# Shaping a minibinder against a bacterial nicotinate-nucleotide pyrophosphorylase

Our target was a probable nicotinate-nucleotide pyrophosphorylase [carboxylating] from bacteria: MEWVDDLIAKALREDAPFGDITTEAIVSEKEKGSAVIVAKQEGVICGLPIAAKVFALLDEQSKVDMFAEDGDWVEAGKIVARVEGNLKALLMGERTALNFLQHLSGIATLTREFVEKVEPYGVRIVDTRKTTPLLRSLEKYAVRCGGGFNHRFSLFDGVIVKDNHLRVAGSITEAIKRIKSKAHHLLRIEVEVQNLEQVREALECDVDAILMDNLSPDEVRELVKFVKEWCERKGIRRPLLEVSGGVNLQNVEAFAQTGVDLISVGALTHSPPALDISMEIER

Our starting design was a minibinder of 90 residues: GKARRVRRLARFLKRAAESGEGAPEAARVIFELLDHPGELTAIEQIQLNQLYDLVVAGEVKGFEVYIDEEDYLVVKDPDGMVIARIKVEN

Computed backbone of the complex, before any changes:
Amino acid sequence: MEWVDDLIAKALREDAPFGDITTEAIVSEKEKGSAVIVAKQEGVICGLPIAAKVFALLDEQSKVDMFAEDGDWVEAGKIVARVEGNLKALLMGERTALNFLQHLSGIATLTREFVEKVEPYGVRIVDTRKTTPLLRSLEKYAVRCGGGFNHRFSLFDGVIVKDNHLRVAGSITEAIKRIKSKAHHLLRIEVEVQNLEQVREALECDVDAILMDNLSPDEVRELVKFVKEWCERKGIRRPLLEVSGGVNLQNVEAFAQTGVDLISVGALTHSPPALDISMEIER
Amino acid sequence: GKARRVRRLARFLKRAAESGEGAPEAARVIFELLDHPGELTAIEQIQLNQLYDLVVAGEVKGFEVYIDEEDYLVVKDPDGMVIARIKVEN
């Protein structure tokens, strides 16, 4: 069994742990039908292959015709897919399929809104670990569908040294020393900084990335300027510059203008609104 | 192209599954694949995201890694769950 099929099967069991009594009472076992999946709201569609797997797991003979691709901008009223097969399976799978599709499309759409605001500045919109439990792999895919990127500085692909880690170690220098003495040889290091002194210390430790968390655009601009001038003067490769914390659609452009490389937005996967999508039986 | 990256991934994953060596190289090849999303299906991308997290967590030791008769890289956990199934060539 593939991992994705197991996830979908569990979602189906959550919705109907003992079957679908209403559908069983109304629909005969052999009855066939057709349904269309319709975007009720404009946005980026994402999750059509997942929706197709929902129906395939319920009805091996189901057929899904797709009229859009994941990543496409669709207008309200667009029919994005048609599903044909056992009518009982169509009715049983509807909510689960739409739950995945609406959620993933919501993430992709919100991501696209951020991406478009920062496109002139060459800045990447990046996801975070603030994901729905168990859905991270799907949600990271949805961020990419929206034109965003997946964060590479995870707990094990890289290390993010945060304020509390620095309090334990006593300094950026000591924290980096401890990490390097234990680190995997390809491990990248990102350090959270709050002020110019910490920026200078991070630069002296040859870190791979600097995270400016919960600072204003003006504060970020000042720190970014210092980093670029310091590295240019020293003739060294500068670290990646990332902003996080308090970023929303109203302020993201101001952050993008500061000269950072990355803006991570927890809201993409933490609290995205669902895209309004429905399924309608045809006769 | 895709085939070269998938075969490299297979090699590094086999080492990581057997001894733990090669995990960082495997993680990098996964991101190289994800940087070319047009070469991947949606399911392949989602499976690679899952596999990446396991690789960087150091949790792939004992996994079964092989290329099957249909020319797919198959990665299974010790319980036989298919974590990823990635077509070598489109």

The site took in the target's amino terminus around Trp3, a helical patch from Pro49 to Lys53, another from Arg136 to Arg144, and loops around Phe153, Asp157 and Leu186. The binder faced it with its second helix, third helix and third strand.

All structures and outcomes here were computed, and none was confirmed by experiment. Each candidate carried substitutions in the binder and was compared with the baseline, meaning the best design up to that point.

## The binder's helices and a nearby loop

We began with Gln50Tyr, and computed binding went up. The glutamine had rested against the target's Trp3 and hydrogen-bonded to Ser137. Tyrosine kept the Trp3 contact and the backbone bond to Ser137 but gave up the side-chain bond, while the binder's Tyr52 gained a hydrogen bond to the target's Ser154. An aromatic ring plausibly made a better neighbour for tryptophan. This candidate became the baseline.

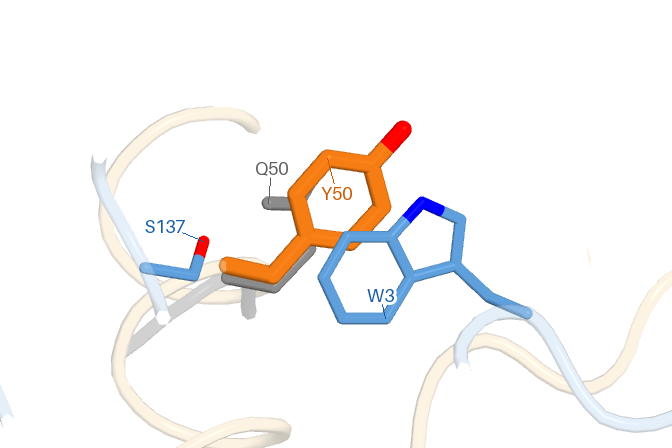
Gln50Tyr beside the target's Trp3 and Ser137, with the old side chain in gray, the new one in orange and target residues in blue. In every panel, a dashed line is a polar contact in that particular model; some don't hold up in repeat predictions, and the text doesn't count them.

Gly62Asp left the ranking essentially unchanged. Neither residue made a lasting contact with the target from this loop. The bond from the binder's Tyr52 to the target's Ser154 disappeared at no evident cost, and the baseline stayed as it was.

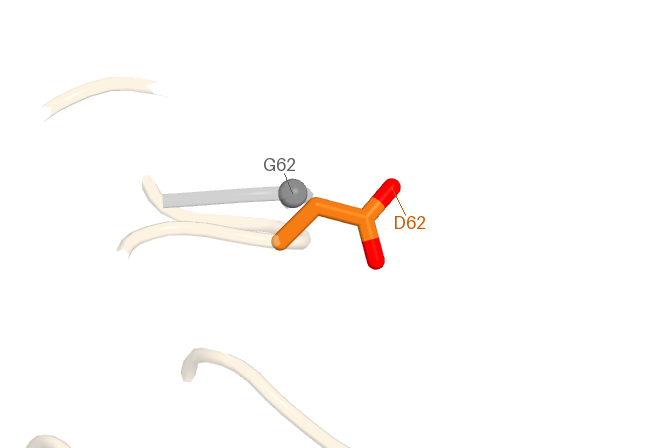
Gly62Asp in a binder loop, with no target residue near enough to be drawn.

Phe31Arg was predicted to weaken binding. From the second helix, phenylalanine had leaned on the target's Arg152, whereas arginine only grazed Asn150, His151 and Arg152. The binder's Tyr52 again lost its bond to the target's Ser154. Packing had apparently been traded for a charge that found no partner in this model, so the candidate was set aside.

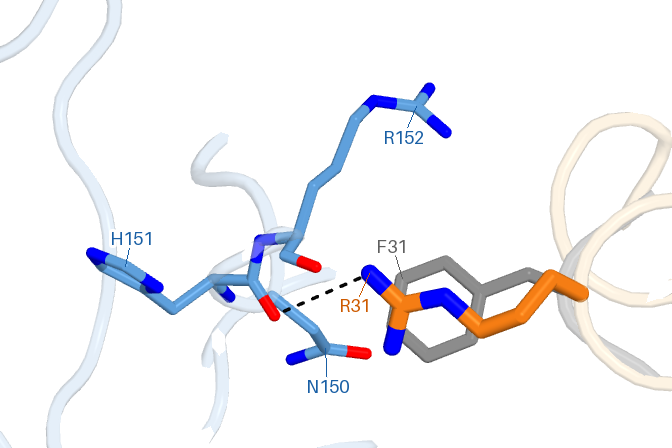
Phe31Arg near the target's Asn150, His151 and Arg152.

Asp53Glu, in the third helix, ranked better and was carried forward. Both acids only brushed the target's Arg136 and Lys140, so the contacts did not explain the gain. Glutamate's extra methylene may have helped its negative charge approach those basic side chains.

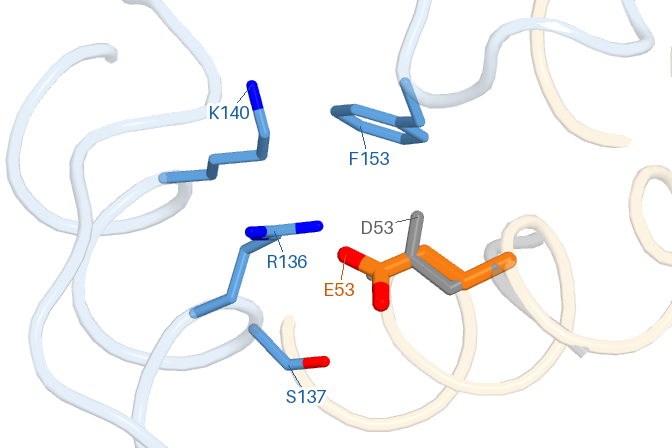
Asp53Glu with the target's Arg136, Ser137, Lys140 and Phe153.

Next came Phe31Arg + Gln45His + Ala57Gly + Ile83Leu, which was superior by the score. This time the binder's Arg31 formed a salt bridge with the target's Asp157. Histidine at position 45 preserved glutamine's contact with the target's Tyr141 and added Arg144. Glycine at 57 skimmed the target's Phe156, where alanine had made no steady contact, and leucine at 83 remained as marginal to the target's Trp3 as isoleucine had been. The binder's Gln47 also settled against the target's Val4.

So a substitution that had hurt alone belonged to a favourable combination, although no single member could be given the credit. All four entered the baseline, in whose model the binder's Glu53 formed a salt bridge with the target's Arg136.

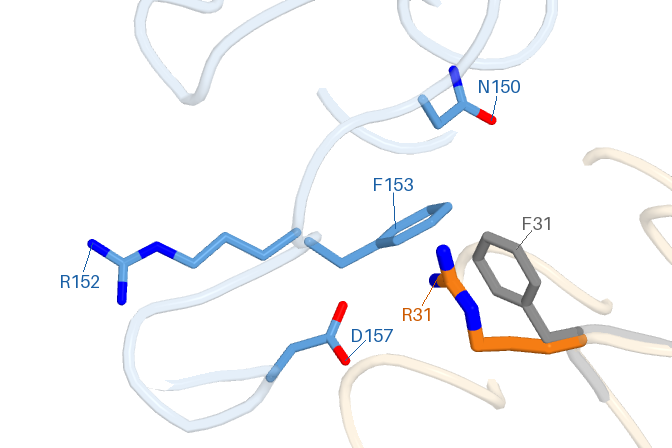
Phe31Arg among the target's Asn150, Arg152, Phe153 and Asp157.

## Along the third helix

With Ile46Met + Asn49Trp + Glu53Gln + Val56Trp, computed binding went down sharply. The binder's Ile46 had nestled among the target's Trp3, Ile50, Leu138 and Tyr141; methionine picked up Val4 but let go of Ile50 and Tyr141. Tryptophan at 49 lost asparagine's hydrogen bond to the backbone of the target's Ser137. Neutral glutamine at 53 exchanged the salt bridge for contact with the target's Phe156, and tryptophan at 56 touched the target's Phe156 and Leu187, where valine had touched Phe156 and Asp157.

Contacts shifted elsewhere too, with hydrogen bonds both gained and lost. The added bulk may have disturbed a close fit, but the individual effects could not be separated. None of these substitutions was kept.

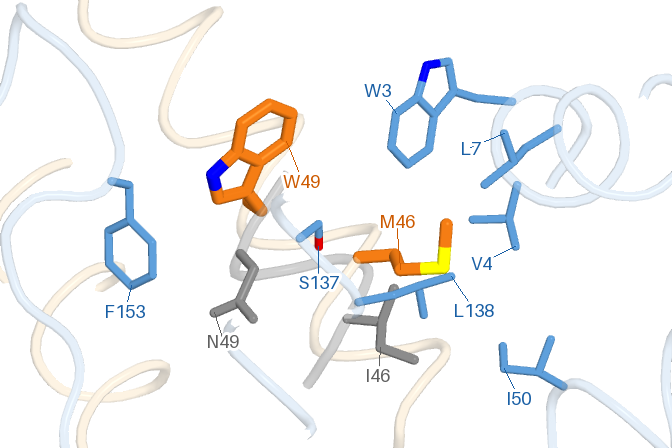
Ile46Met and Asn49Trp with target residues including Trp3, Ile50, Ser137, Leu138 and Phe153.

Pro37Asp + Ala42Glu + Glu53His + Arg85Gln ranked far worse and was discarded. The binder's Asp37 and Asp35 both gained salt bridges to the target's Arg144. However, where the small alanine at 42 had fitted against the target's Pro49 and Tyr141, glutamate left Tyr141 and brought its charge close to Glu69 and Asp70, while bonding to the Asp70 backbone. Histidine at 53 touched the target's Arg136 without a salt bridge, and position 85 lost a faint contact with the target's Glu2. Repulsion and the missing bridge may have outweighed the new ion pairs.

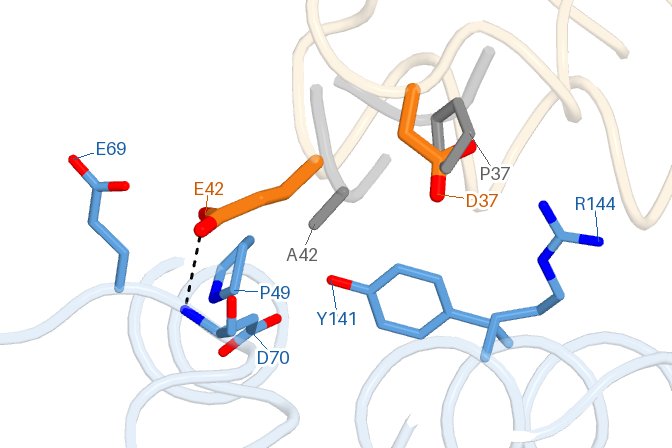
Ala42Glu and Pro37Asp with the target's Pro49, Glu69, Asp70, Tyr141 and Arg144.

Asn49Gln was predicted to weaken binding greatly. Glutamine still bonded to the backbone of the target's Ser137 and still touched Phe153, but its other packing moved from Ser137 to Lys140 and Tyr141. The binder's Ile46 gained a backbone bond to the target's Ser137, while the binder's Gln47 parted from the target's Val4. Since the amide group was the same, side-chain length was the likely problem. Asparagine stayed.

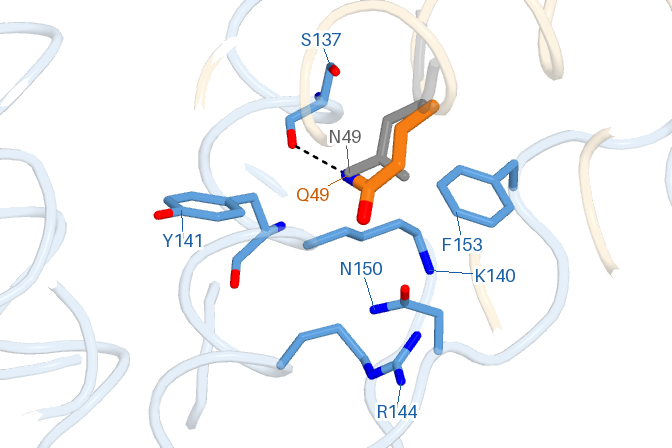
Asn49Gln with target residues including Ser137, Lys140, Tyr141 and Phe153.

## The second helix and the strand beside the target's amino terminus

Leu34Met made no appreciable difference to computed binding. This position hydrogen-bonded to the target's Arg144 through its backbone, which methionine could do equally well. Both the methionine and the binder's Arg31 gained contact with the target's Phe153, yet the extra packing brought no benefit, and the baseline kept leucine.

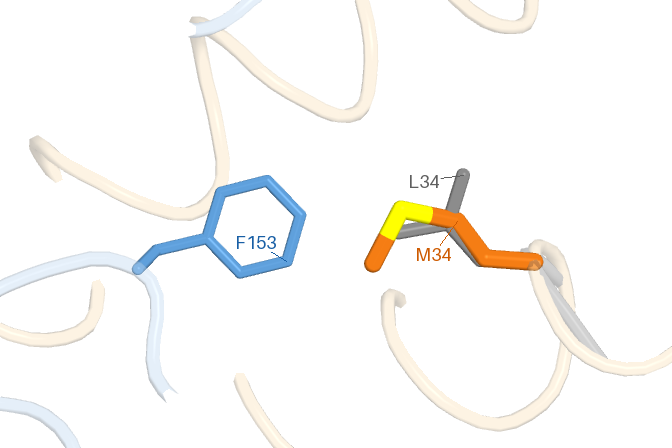
Leu34Met next to the target's Phe153.

Val82Pro was inferior by the score. In the third strand, valine had paired backbone to backbone with the target's Met1 and Trp3. Proline retained the Trp3 bond and the packing against Met1 and Glu2, but the Met1 bond vanished, probably because proline has no amide hydrogen to donate. The binder's Met81 also drew away from the target's Met1 and Glu2. Valine was retained.

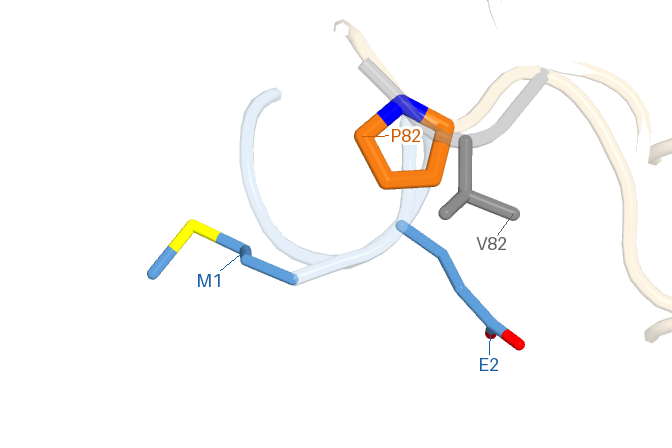
Val82Pro alongside the target's Met1 and Glu2.

Glu25Asp + Leu34Ser + Ala42Glu + Val82Ala sent computed binding far down. The binder could not be placed reliably on the target, so there were no new contacts to interpret. In the baseline, these positions had lain by the target's Leu186, Arg144, Pro49 and amino terminus, respectively. Shrinking two hydrophobic side chains while adding an acid at 42 might have loosened several regions at once. The candidate was dropped.

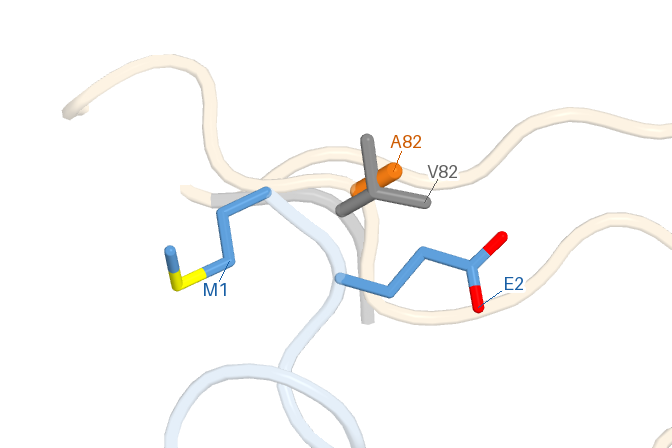
Val82Ala with the target's Met1 and Glu2.

## The helical face and its edges

Arg31Lys + Asn49Pro + Glu53Asp + Arg85Met was far inferior by the score. Lysine preserved the salt bridge to the target's Asp157, and position 85 still only grazed the target's Glu2. Proline at 49, however, lost the bond to the target's Ser137 and may have strained the helix. Aspartate at 53 gave up the bridge to the target's Arg136, bonding instead to Ser154, close to the like charge of Asp157. Either change could have contributed, and the baseline stood.

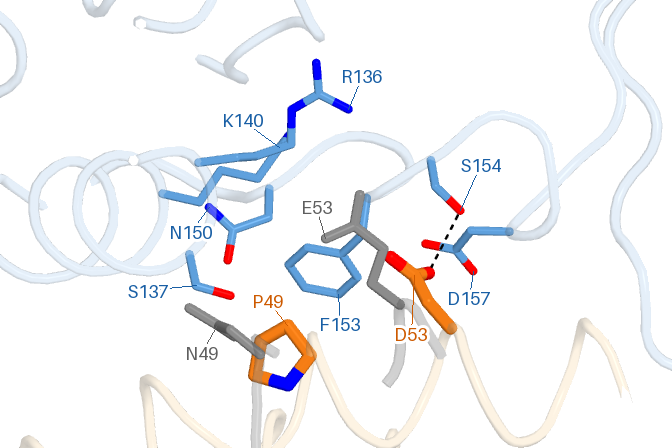
Asn49Pro and Glu53Asp with target residues including Arg136, Ser137, Phe153, Ser154 and Asp157.

Glu25Phe ranked about level with the baseline and was not adopted. Glutamate had lightly touched the target's His185 and Leu186, while phenylalanine lay against Leu186. A new hydrophobic contact at this edge seemed to count for little.

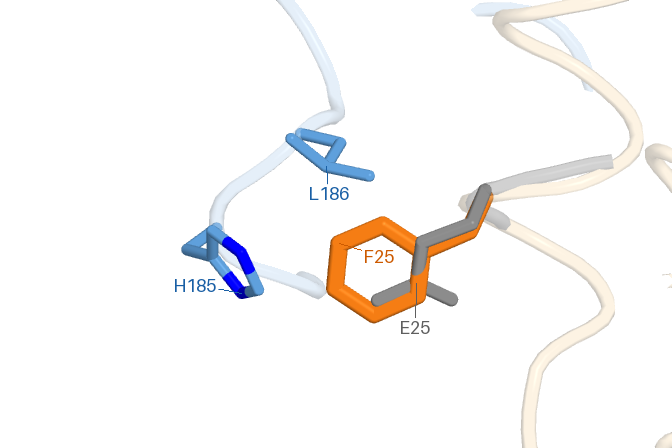
Glu25Phe near the target's His185 and Leu186.

For Ile43Ala, the prediction was a large weakening of binding. Isoleucine had rested on the target's Pro49 and Lys53, and alanine made no stable contact at all. Packing against the target's Val4 and Met1 was also lost, by the binder's Gln47 and Val82 respectively. The larger side chain probably helped seat the third helix, and it was kept.

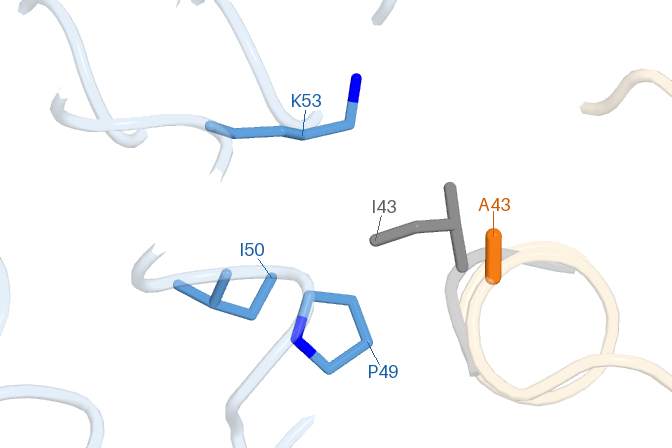
Ile43Ala facing the target's Pro49, Ile50 and Lys53.

## The interface as a whole

The best design carried Phe31Arg + Gln45His + Gln50Tyr + Asp53Glu + Ala57Gly + Ile83Leu. It ranked far better than the start, and its interface was predicted with confidence.

Its sequence was: GKARRVRRLARFLKRAAESGEGAPEAARVIRELLDHPGELTAIEHIQLNYLYELVVGGEVKGFEVYIDEEDYLVVKDPDGMVLARIKVEN

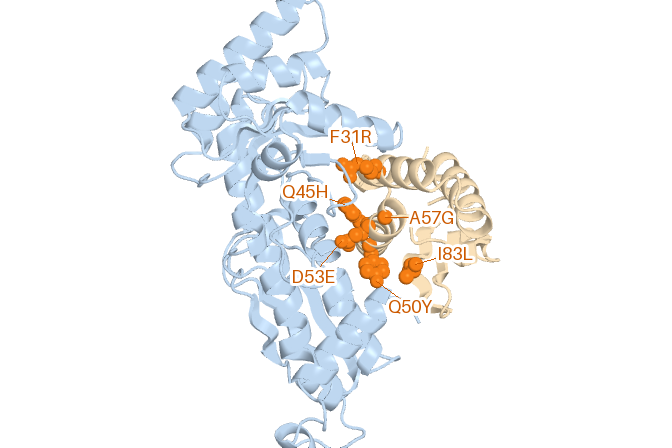
The whole complex, with the target in pale blue, the binder in pale orange and side chains that differ from the start as orange spheres.

What, then, did this target want? The predictions favoured an interface built on the binder's third helix, with a small Ala42, branched hydrophobic Ile43 and Ile46, a short amide at 49 bonding to the target's Ser137, and an aromatic ring at 50 against the target's Trp3. Around that core, they favoured glutamate at 53 facing the target's Arg136, and a residue at 82 whose backbone could pair fully with the target's amino terminus. Arginine at 31 was favoured only within a combination in which it reached the target's Asp157.

The predictions argued against trimming the binder's Ile43, lengthening its Asn49 or putting proline at 82. More tentatively, because the evidence came from combined substitutions, they also disfavoured an acid at 42, losing the glutamate at 53, and added bulk or proline at 49.